A phenylalanine on a helix of the target, vanillate O-demethylase oxidoreductase from Enterobacterales, was the landmark of this site: both the framework and the loops of a 126-residue nanobody gathered around its ring. Every structure and binding effect described here was computed, and none was measured.

Target sequence: MEEYRWSPSQFVFERFTPAAENNTAAKNAFYIELASSGQRLQVAADQTIAQVLQHAGVEVVLSCEQGMCGSCITGVLDGLPEHRDSVLTAEEKAGNDQITLCCSRAKSPLLVLDL

Starting nanobody, numbered sequentially like the target: QVQLVESGGGLVQAGDSLRLSCAASGRNFSILTMAWFRQAPGKEREFVAAIYWTKGRTYYADSVRGRFTISKDNAKNTVNLRMNSLKSEDTAIYYCAAEVLDYDDSGNTFEELVYWGQGTQVTVSS

In silico complex, binder last:
Amino acid sequence: MEEYRWSPSQFVFERFTPAAENNTAAKNAFYIELASSGQRLQVAADQTIAQVLQHAGVEVVLSCEQGMCGSCITGVLDGLPEHRDSVLTAEEKAGNDQITLCCSRAKSPLLVLDL
Amino acid sequence: QVQLVESGGGLVQAGDSLRLSCAASGRNFSILTMAWFRQAPGKEREFVAAIYWTKGRTYYADSVRGRFTISKDNAKNTVNLRMNSLKSEDTAIYYCAAEVLDYDDSGNTFEELVYWGQGTQVTVSS
């Protein structure tokens, strides 16, 4: 039960297998990576991070209060969020170590999420 | 297309240090992560260290933690591996690898691809 973050180097090795599987996307898309498993998912321009996670079977806690998703605030371990929420303070946004899954996107091509 | 070119390998004695470098070059790409792998004679290729390109979060294999340091230079698209306190069991071909987004000529789409270098030999004599 004591699970260390990114514990098995196995999933890092598996991502570096030969690129027989091409994942194409429009340039407005970005990737998220789940830190607990190394699972990587594409977020298309017309999708939210929350939608992609839900479609992949990842539980996302949503609180639908005035379009603010305080329950969906999630840690960011690498990458630069593009914040679109009204929940985080200016200081929290500047730290770029948290993101709202329901509305925010990415300024970097990859976000590593604390999930 | 992205090309990875390793440098810095060689023959050293146990206890010595070496610094490997790997430069990524090409057109219209963004790096997601870079990593070092190694393969000793008769063994499977194994993970050594990885670095995420945006903020530099790192991962190390247990066998090298505390002795090896991975670092990056975003301006030069270069990853480095500083190897300290080398042991004979560190003898291997070291490979650079990168996960990249490779953009098409129009800039409208990209593919996520993995590229590998040709490898650089590190030999540690006792």

That phenylalanine, F16, lay among binder A35, F37, A97, E99, V114 and W116. Elsewhere, the binder's CDR2 loop met the target loop around D78, while CDR3 ran along target N22 to Y31. Each mutant was made from the incumbent, the best design so far, and compared with it.

## Mutant 1: A35Y+T109D+L113T

Binder A35 in CDR1 rested against target F16. In CDR3, T109 grazed target A25 to K27, and L113 grazed target N22. The substitutions left the predicted hold looser, so the starting design remained the incumbent.

Y35 reached target V12 and F16 and hydrogen-bonded to R15, while binder F47 lost its contact with target V12. D109 stayed peripheral and T113 had no steady partner. These contacts did not explain the setback.

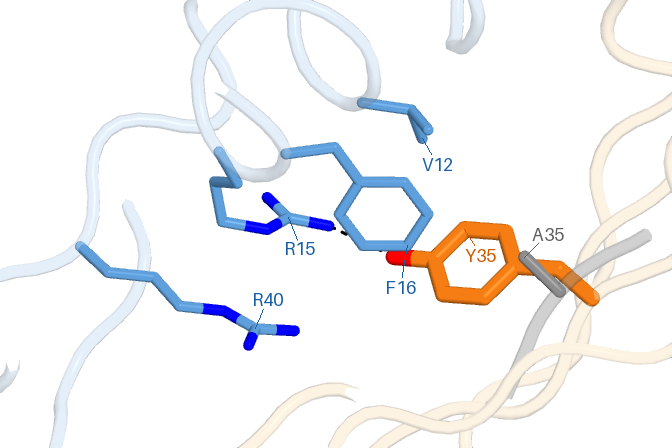
A35Y with target V12, R15 and F16, showing the old side chain in gray, the new one in orange and target residues in blue. Only one of the repeated predictions is pictured each time, with dashes for its possible hydrogen bonds; the discussion ignores those that don't recur across predictions.

## Mutant 2: K55R

Binder K55 in CDR2 hydrogen-bonded to the backbone of target G79 and N96, and through its own backbone to D78. With arginine there, binding was expected to increase, and this mutant became the incumbent.

R55 kept those bonds, lay against the target loop, and added a hydrogen bond to the backbone of target G95 and a salt bridge with D97. Its broad guanidinium group could engage several oxygens at once, which may have helped in this background.

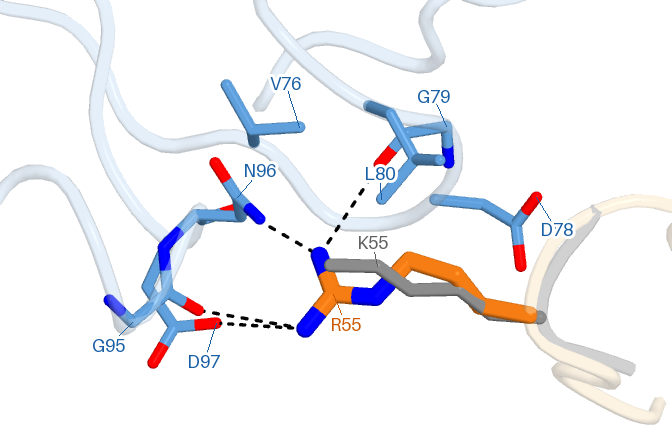
K55R with target D78, G79, G95, N96 and D97.

## Mutant 3: Y52W

Binder Y52 in CDR2 sat among target F11, E33, D78, L110 and V112, hydrogen-bonding to E33. Tryptophan probably left the binder holding far less tightly, according to the prediction, and was dropped.

The mutant could not be placed reliably on the target. The larger indole may not have fitted this enclosed spot.

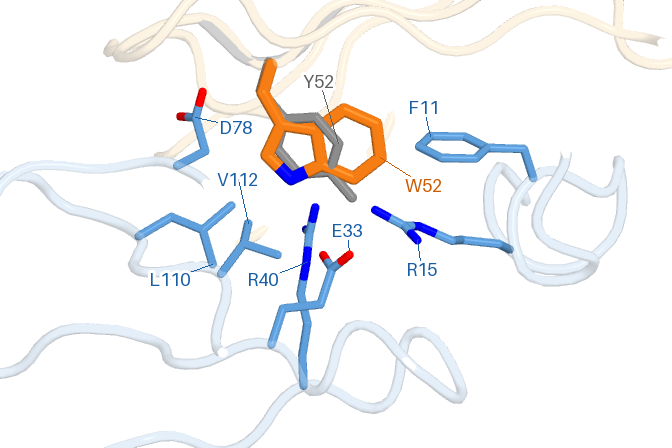
Y52W laid onto the earlier design's pose, with target F11, E33, D78, L110 and V112.

## Mutant 4: Y52R

The same binder tyrosine, partner of target E33, was changed to arginine. The computed annotation was strongly affinity-reducing, and Y52 stayed.

R52 formed a salt bridge with target E33 but also came close to target R15 and R40, and binder R57 lost its contacts with target D78. Repulsion between like charges probably outweighed the new pairing: a salt bridge has to be judged together with its neighbors.

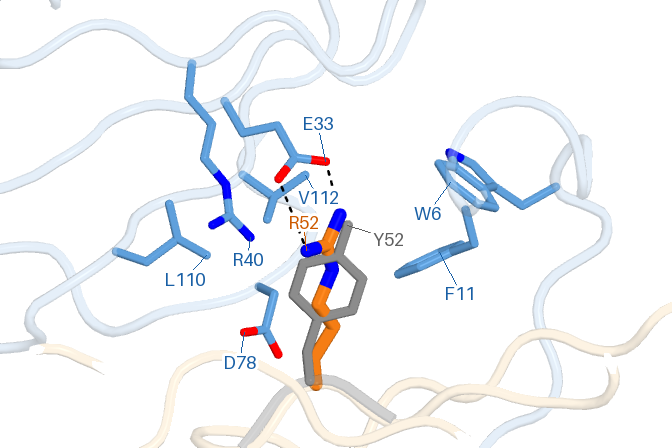
Y52R with target E33, R40, D78 and V112.

## Mutant 5: T58D

Binder T58 in CDR2 only brushed target Y4. T58D left the predicted hold about as it was and was not kept.

D58 found no lasting contact, so its charge presumably had little to act on.

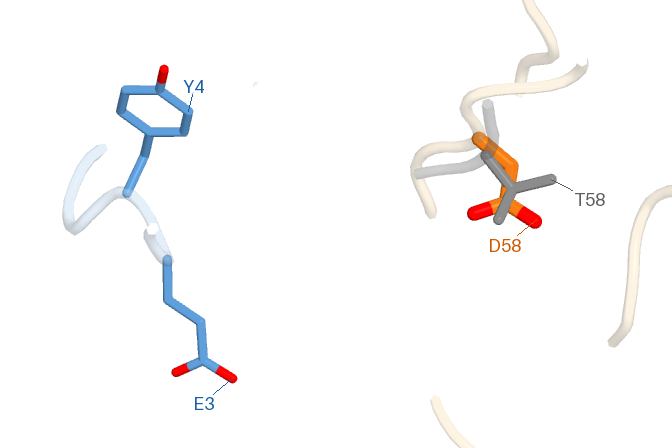
T58D with target E3 and Y4.

## Mutant 6: Y59G

Binder Y59 in CDR2 leaned on target W6, P8 and F11. With its side chain removed, binding was expected to stay level with the incumbent, which was retained.

G59 made no steady contact. The ring's packing apparently contributed little, although small contact gains in CDR3 might have compensated.

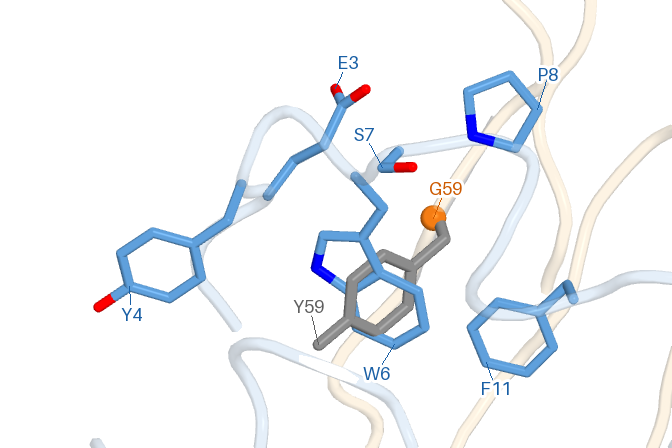
Y59G with target W6, P8 and F11.

## Mutant 7: R57S

Binder R57 in CDR2 lay against target W6, L77 and D78, with its backbone hydrogen-bonded to D78. Serine probably left the modelled binder holding just as tightly, and the incumbent stood.

S57 preserved that bond and added hydrogen bonds to target D78 and the L77 backbone. These may have offset the lost packing.

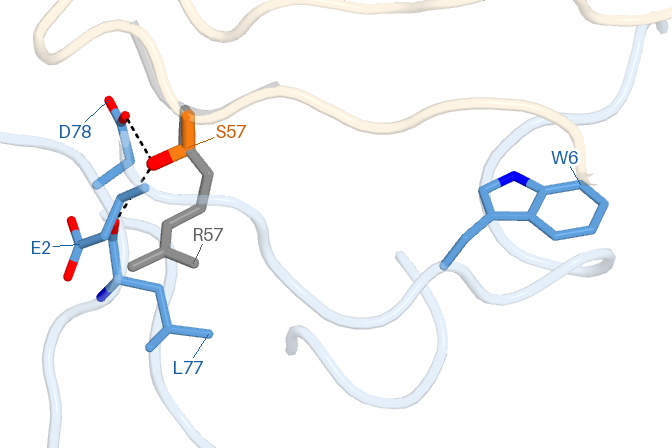
R57S with target W6, L77 and D78.

## Mutant 8: E112L

Binder E112 in CDR3 touched target Y31 and formed a salt bridge with R40. The prediction marked E112L as affinity-enhancing, and it joined K55R in the incumbent.

L112 gave up the salt bridge, stayed against target Y31 and made a backbone-to-backbone hydrogen bond with N23. Glutamate had made that bond in the starting design too, so a likelier advantage was a nonpolar side chain beside the aromatic ring, with no charge to strip of water.

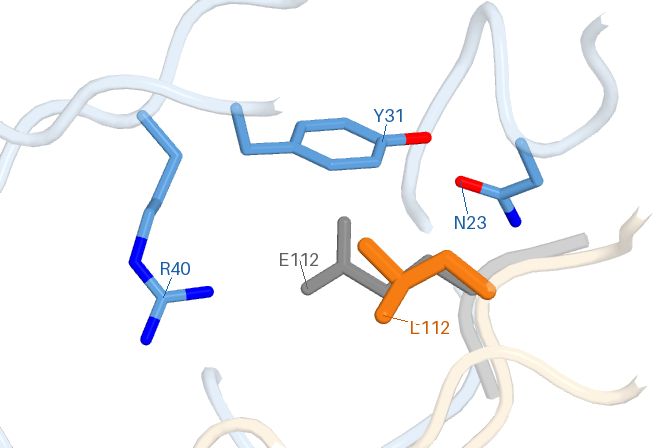
E112L with target N23, Y31 and R40.

## Mutant 9: R55K

Binder R55, which engaged target D78, G79 and G95 to D97, was returned to lysine. This left the predicted hold about as it was, and the incumbent kept R55.

K55 still bonded to target D78 and N96 but lacked the D97 salt bridge. Arginine's earlier advantage therefore seemed either modest or dependent on the rest of the sequence.

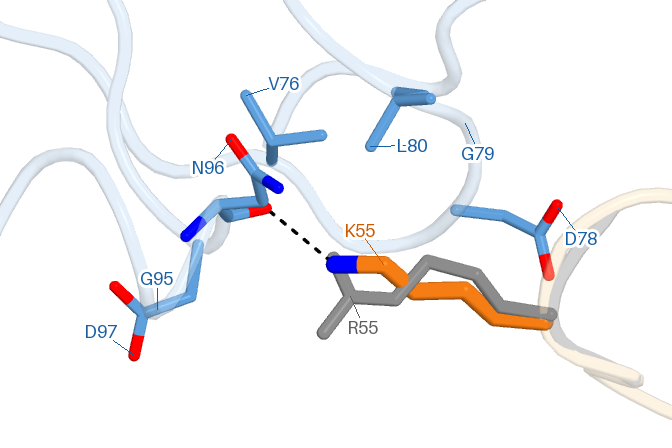
R55K with target D78, G79, N96 and D97.

## Mutant 10: L32K+R57T+Y59D

Binder L32 in CDR1 nestled against target P109 and L110, while R57 met target L77 and D78, and Y59 met target W6. With all three replaced, binding was expected to decrease sharply, and the mutant was discarded.

No dependable bound arrangement emerged. Putting lysine against a nonpolar patch was a plausible cause, since positions 57 and 59 had tolerated other changes, but L32K was not tested alone.

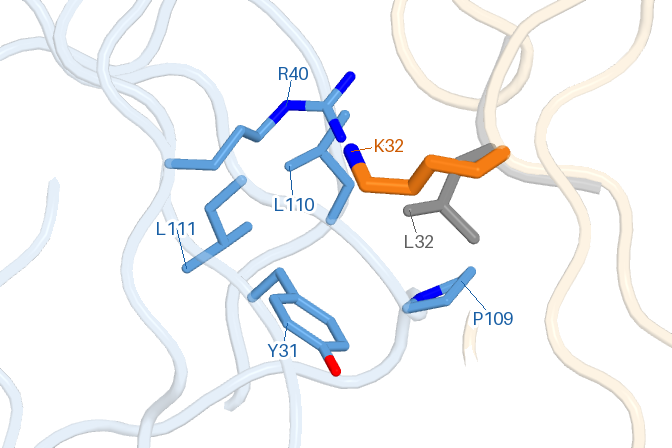
L32K laid onto the earlier design's pose, with target Y31, R40, P109 and L110.

## Mutant 11: T54M+E99F+V114S

Binder T54 in CDR2 contacted target G79, L80 and S108. In CDR3, E99 and V114 flanked target F16, and E99 also paired with target R15 and R40. The trio probably left the computed complex far weaker, and none of it was kept.

The binder's placement was too uncertain to read contacts from. Lost charge pairing, poorer cover for target F16 or crowding by methionine could each have contributed.

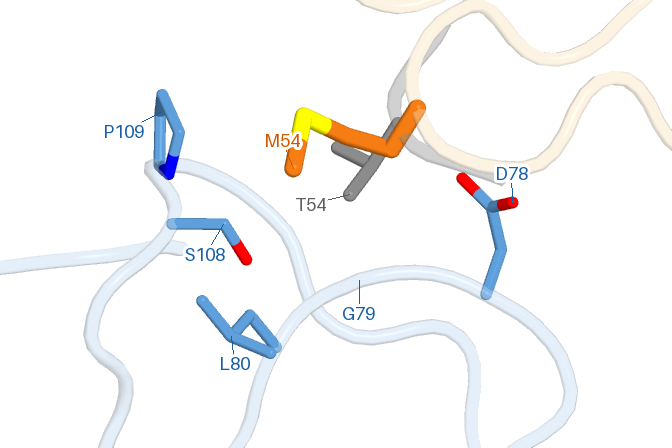
T54M with target G79, L80 and S108.

## Mutant 12: Y59R

In the incumbent, binder Y59 rested on target W6. The predicted annotation for Y59R was affinity-neutral, so tyrosine stayed.

R59 lay against target F11 instead. Together with the glycine result, this suggested an undemanding position.

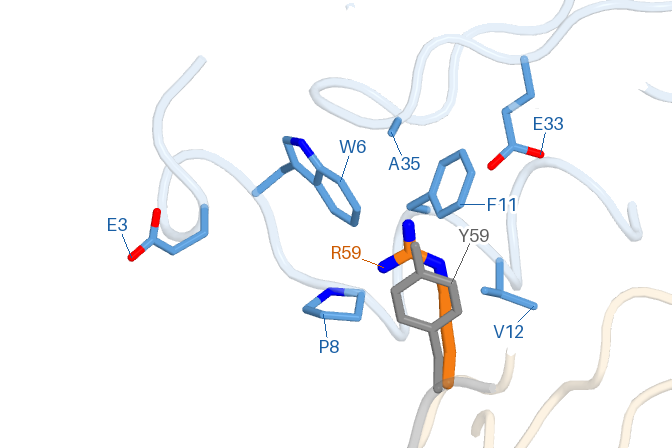
Y59R with target W6, P8 and F11.

## Mutant 13: I31L+L101M+T109Y

Binder I31 in CDR1 skimmed target P109. In CDR3, L101 pressed against target Y31 and P109, and T109 skimmed target A25 to K27. The substitutions left the modelled hold essentially unchanged and were not carried forward.

L31 remained marginal, M101 kept leucine's partners, and Y109 settled on target A26. Methionine, flexible and nonpolar, plausibly did the same job as leucine.

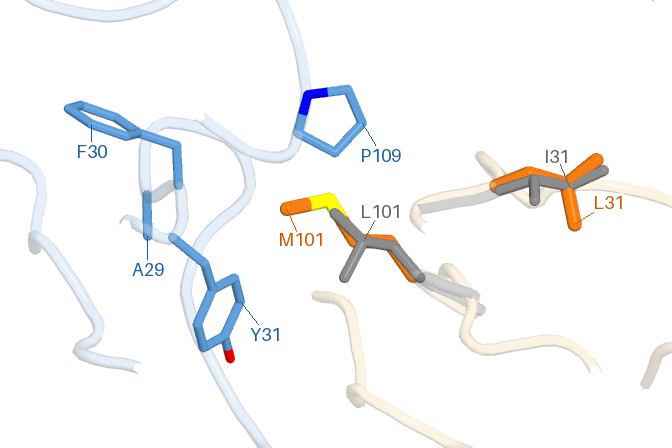
L101M and I31L with target Y31 and P109.

## Mutant 14: A50Y+T58L+N108S

Binder A50 and T58 in CDR2 had no steady partners, while N108 in CDR3 shared a backbone hydrogen bond with target K27. With these substitutions, binding was expected to increase, and all three entered the incumbent.

Y50 reached target V12 and F16 and hydrogen-bonded to R15, which lost its salt bridge to binder E99. Binder L58 remained unengaged and S108 kept the backbone bond. Filling unused space beside the helix was the likeliest benefit, though no mutant isolated it. Binder Y35 had reached the same partners in a mutant that fared worse, so those contacts alone guaranteed nothing.

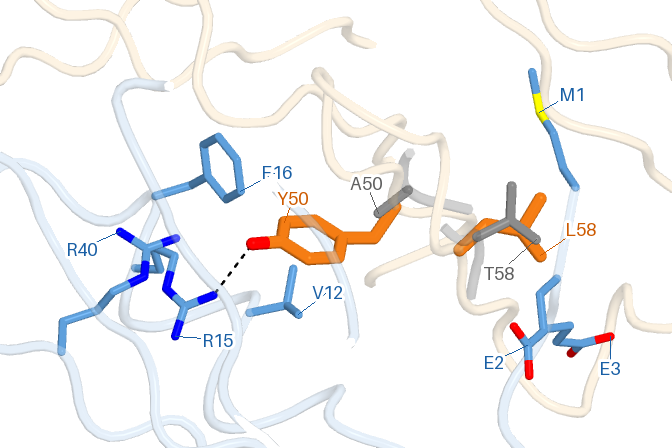
A50Y and T58L with target E3, V12, R15 and F16.

## Mutant 15: E99D

Binder E99 now lay against target R15 and F16 and paired with R40. In the prediction, aspartate probably left the binder holding just as tightly, and E99 was retained.

D99 reproduced these contacts, suggesting that a shorter acid could still reach the basic patch.

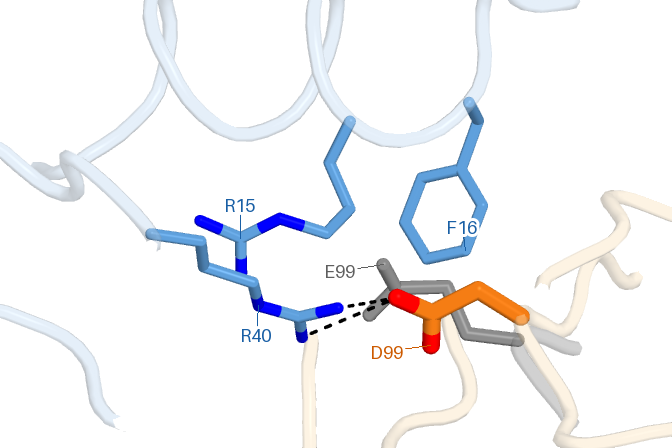
E99D with target R15, F16 and R40.

## Mutant 16: Y52V

Binder Y52 still hydrogen-bonded to target E33 and touched D78, L110 and V112. The computed annotation for Y52V was affinity-neutral, and the incumbent stood.

V52 kept only target D78 and V112. With binder Y50 now present, at least, the ring and its hydrogen bond seemed dispensable. The trouble with tryptophan and arginine thus more likely came from added bulk or charge.

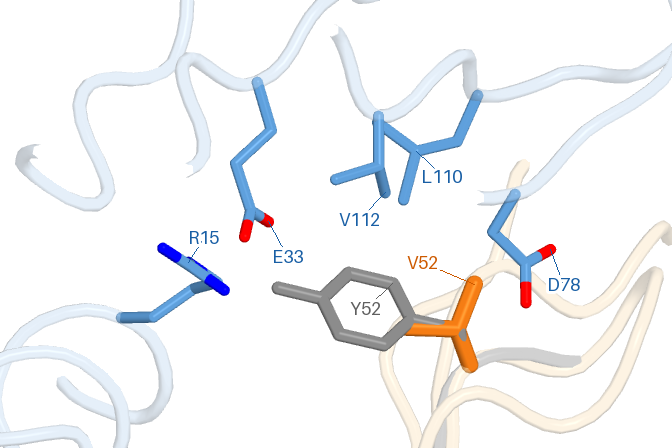
Y52V with target E33, D78, L110 and V112.

## Mutant 17: L32Y+F110Y+L112Q

Binder L32 sat on target P109 and L110. In CDR3, F110 lay along target A25 to K27, A29 and Y31, and L112 met target N23 and Y31. The substitutions left the predicted hold far looser and were rejected.

Both tyrosines kept the old contacts, with Y32 also reaching target Y31, whereas Q112 lost the packing and backbone bond to target N23. That fitted a preference for a nonpolar residue at binder position 112, but burying the new hydroxyls might also have been costly.

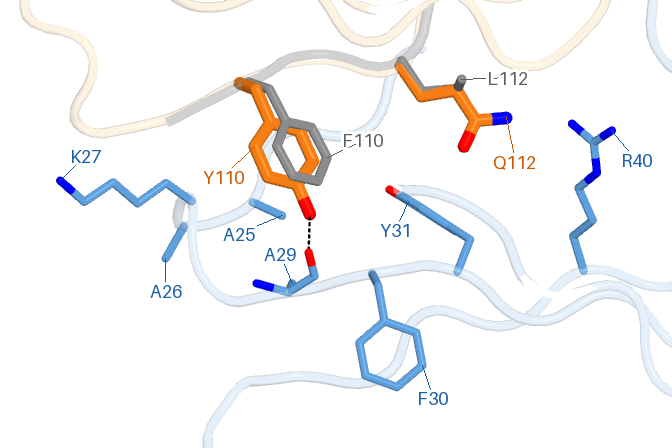
F110Y and L112Q with target A25, K27, A29 and Y31.

## Mutant 18: L101Y

Binder L101 contacted target Y31 and P109. With tyrosine in its place, binding was expected to decrease, and leucine stayed.

Y101 kept both partners and hydrogen-bonded to their backbones, while binder L112 lost its packing against target N23. Given that methionine had been tolerated in combination, the rigid ring and polar tip may have cost more than the new bonds returned.

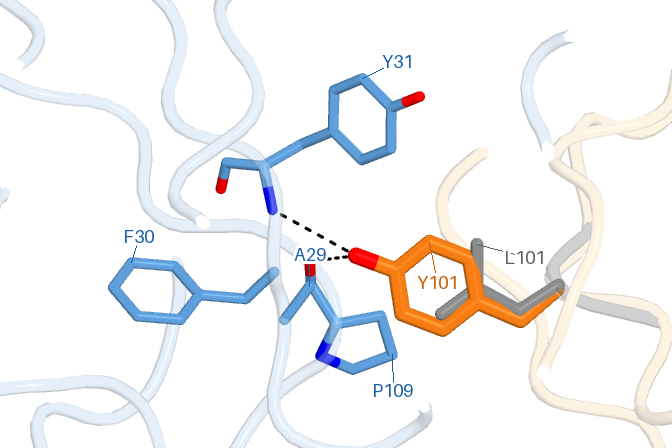
L101Y with target Y31 and P109.

## The final design and what the target wanted

The best design carried A50Y+K55R+T58L+N108S+E112L. It was predicted to bind far better than the start, with a confidently modelled interface.

Final sequence: QVQLVESGGGLVQAGDSLRLSCAASGRNFSILTMAWFRQAPGKEREFVAYIYWTRGRLYYADSVRGRFTISKDNAKNTVNLRMNSLKSEDTAIYYCAAEVLDYDDSGSTFELLVYWGQGTQVTVSS

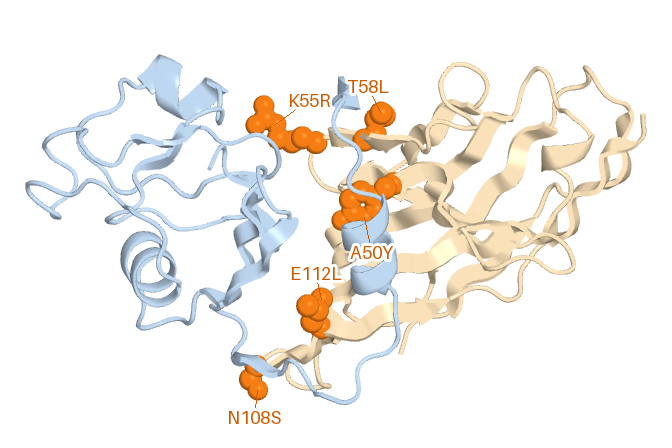
The whole final complex, with the target in pale blue, the binder in pale orange and side chains that differ from the start as orange spheres.

The predictions favored a largely nonpolar cradle for target F16, built from binder A35, F37, A97, V114 and W116 and probably improved by Y50. Beside it, either glutamate or aspartate at binder position 99 paired with target R40. Around target Y31, P109 and L110, the favored binder side chains were hydrophobic: L32, L101, F110 and L112, the last preferred even over a salt-bridging glutamate.

Backbone hydrogen bonds tied binder positions 55 to 57 to target D78, and binder positions 108, 110 and 112 to target K27, A25 and N23. Binder position 55 suited a long basic residue, with arginine ahead in only one comparison. Position 52 took tyrosine or, alongside Y50, valine, and positions 57 to 59 tolerated each single substitution tried.

The predictions argued against tryptophan or arginine at binder position 52 and tyrosine at 101. Less certainly, because the substitutions came in groups, they also argued against bulk at 35, removing the acid at 99, and putting charged or polar groups at 32, 110, 112 or 114.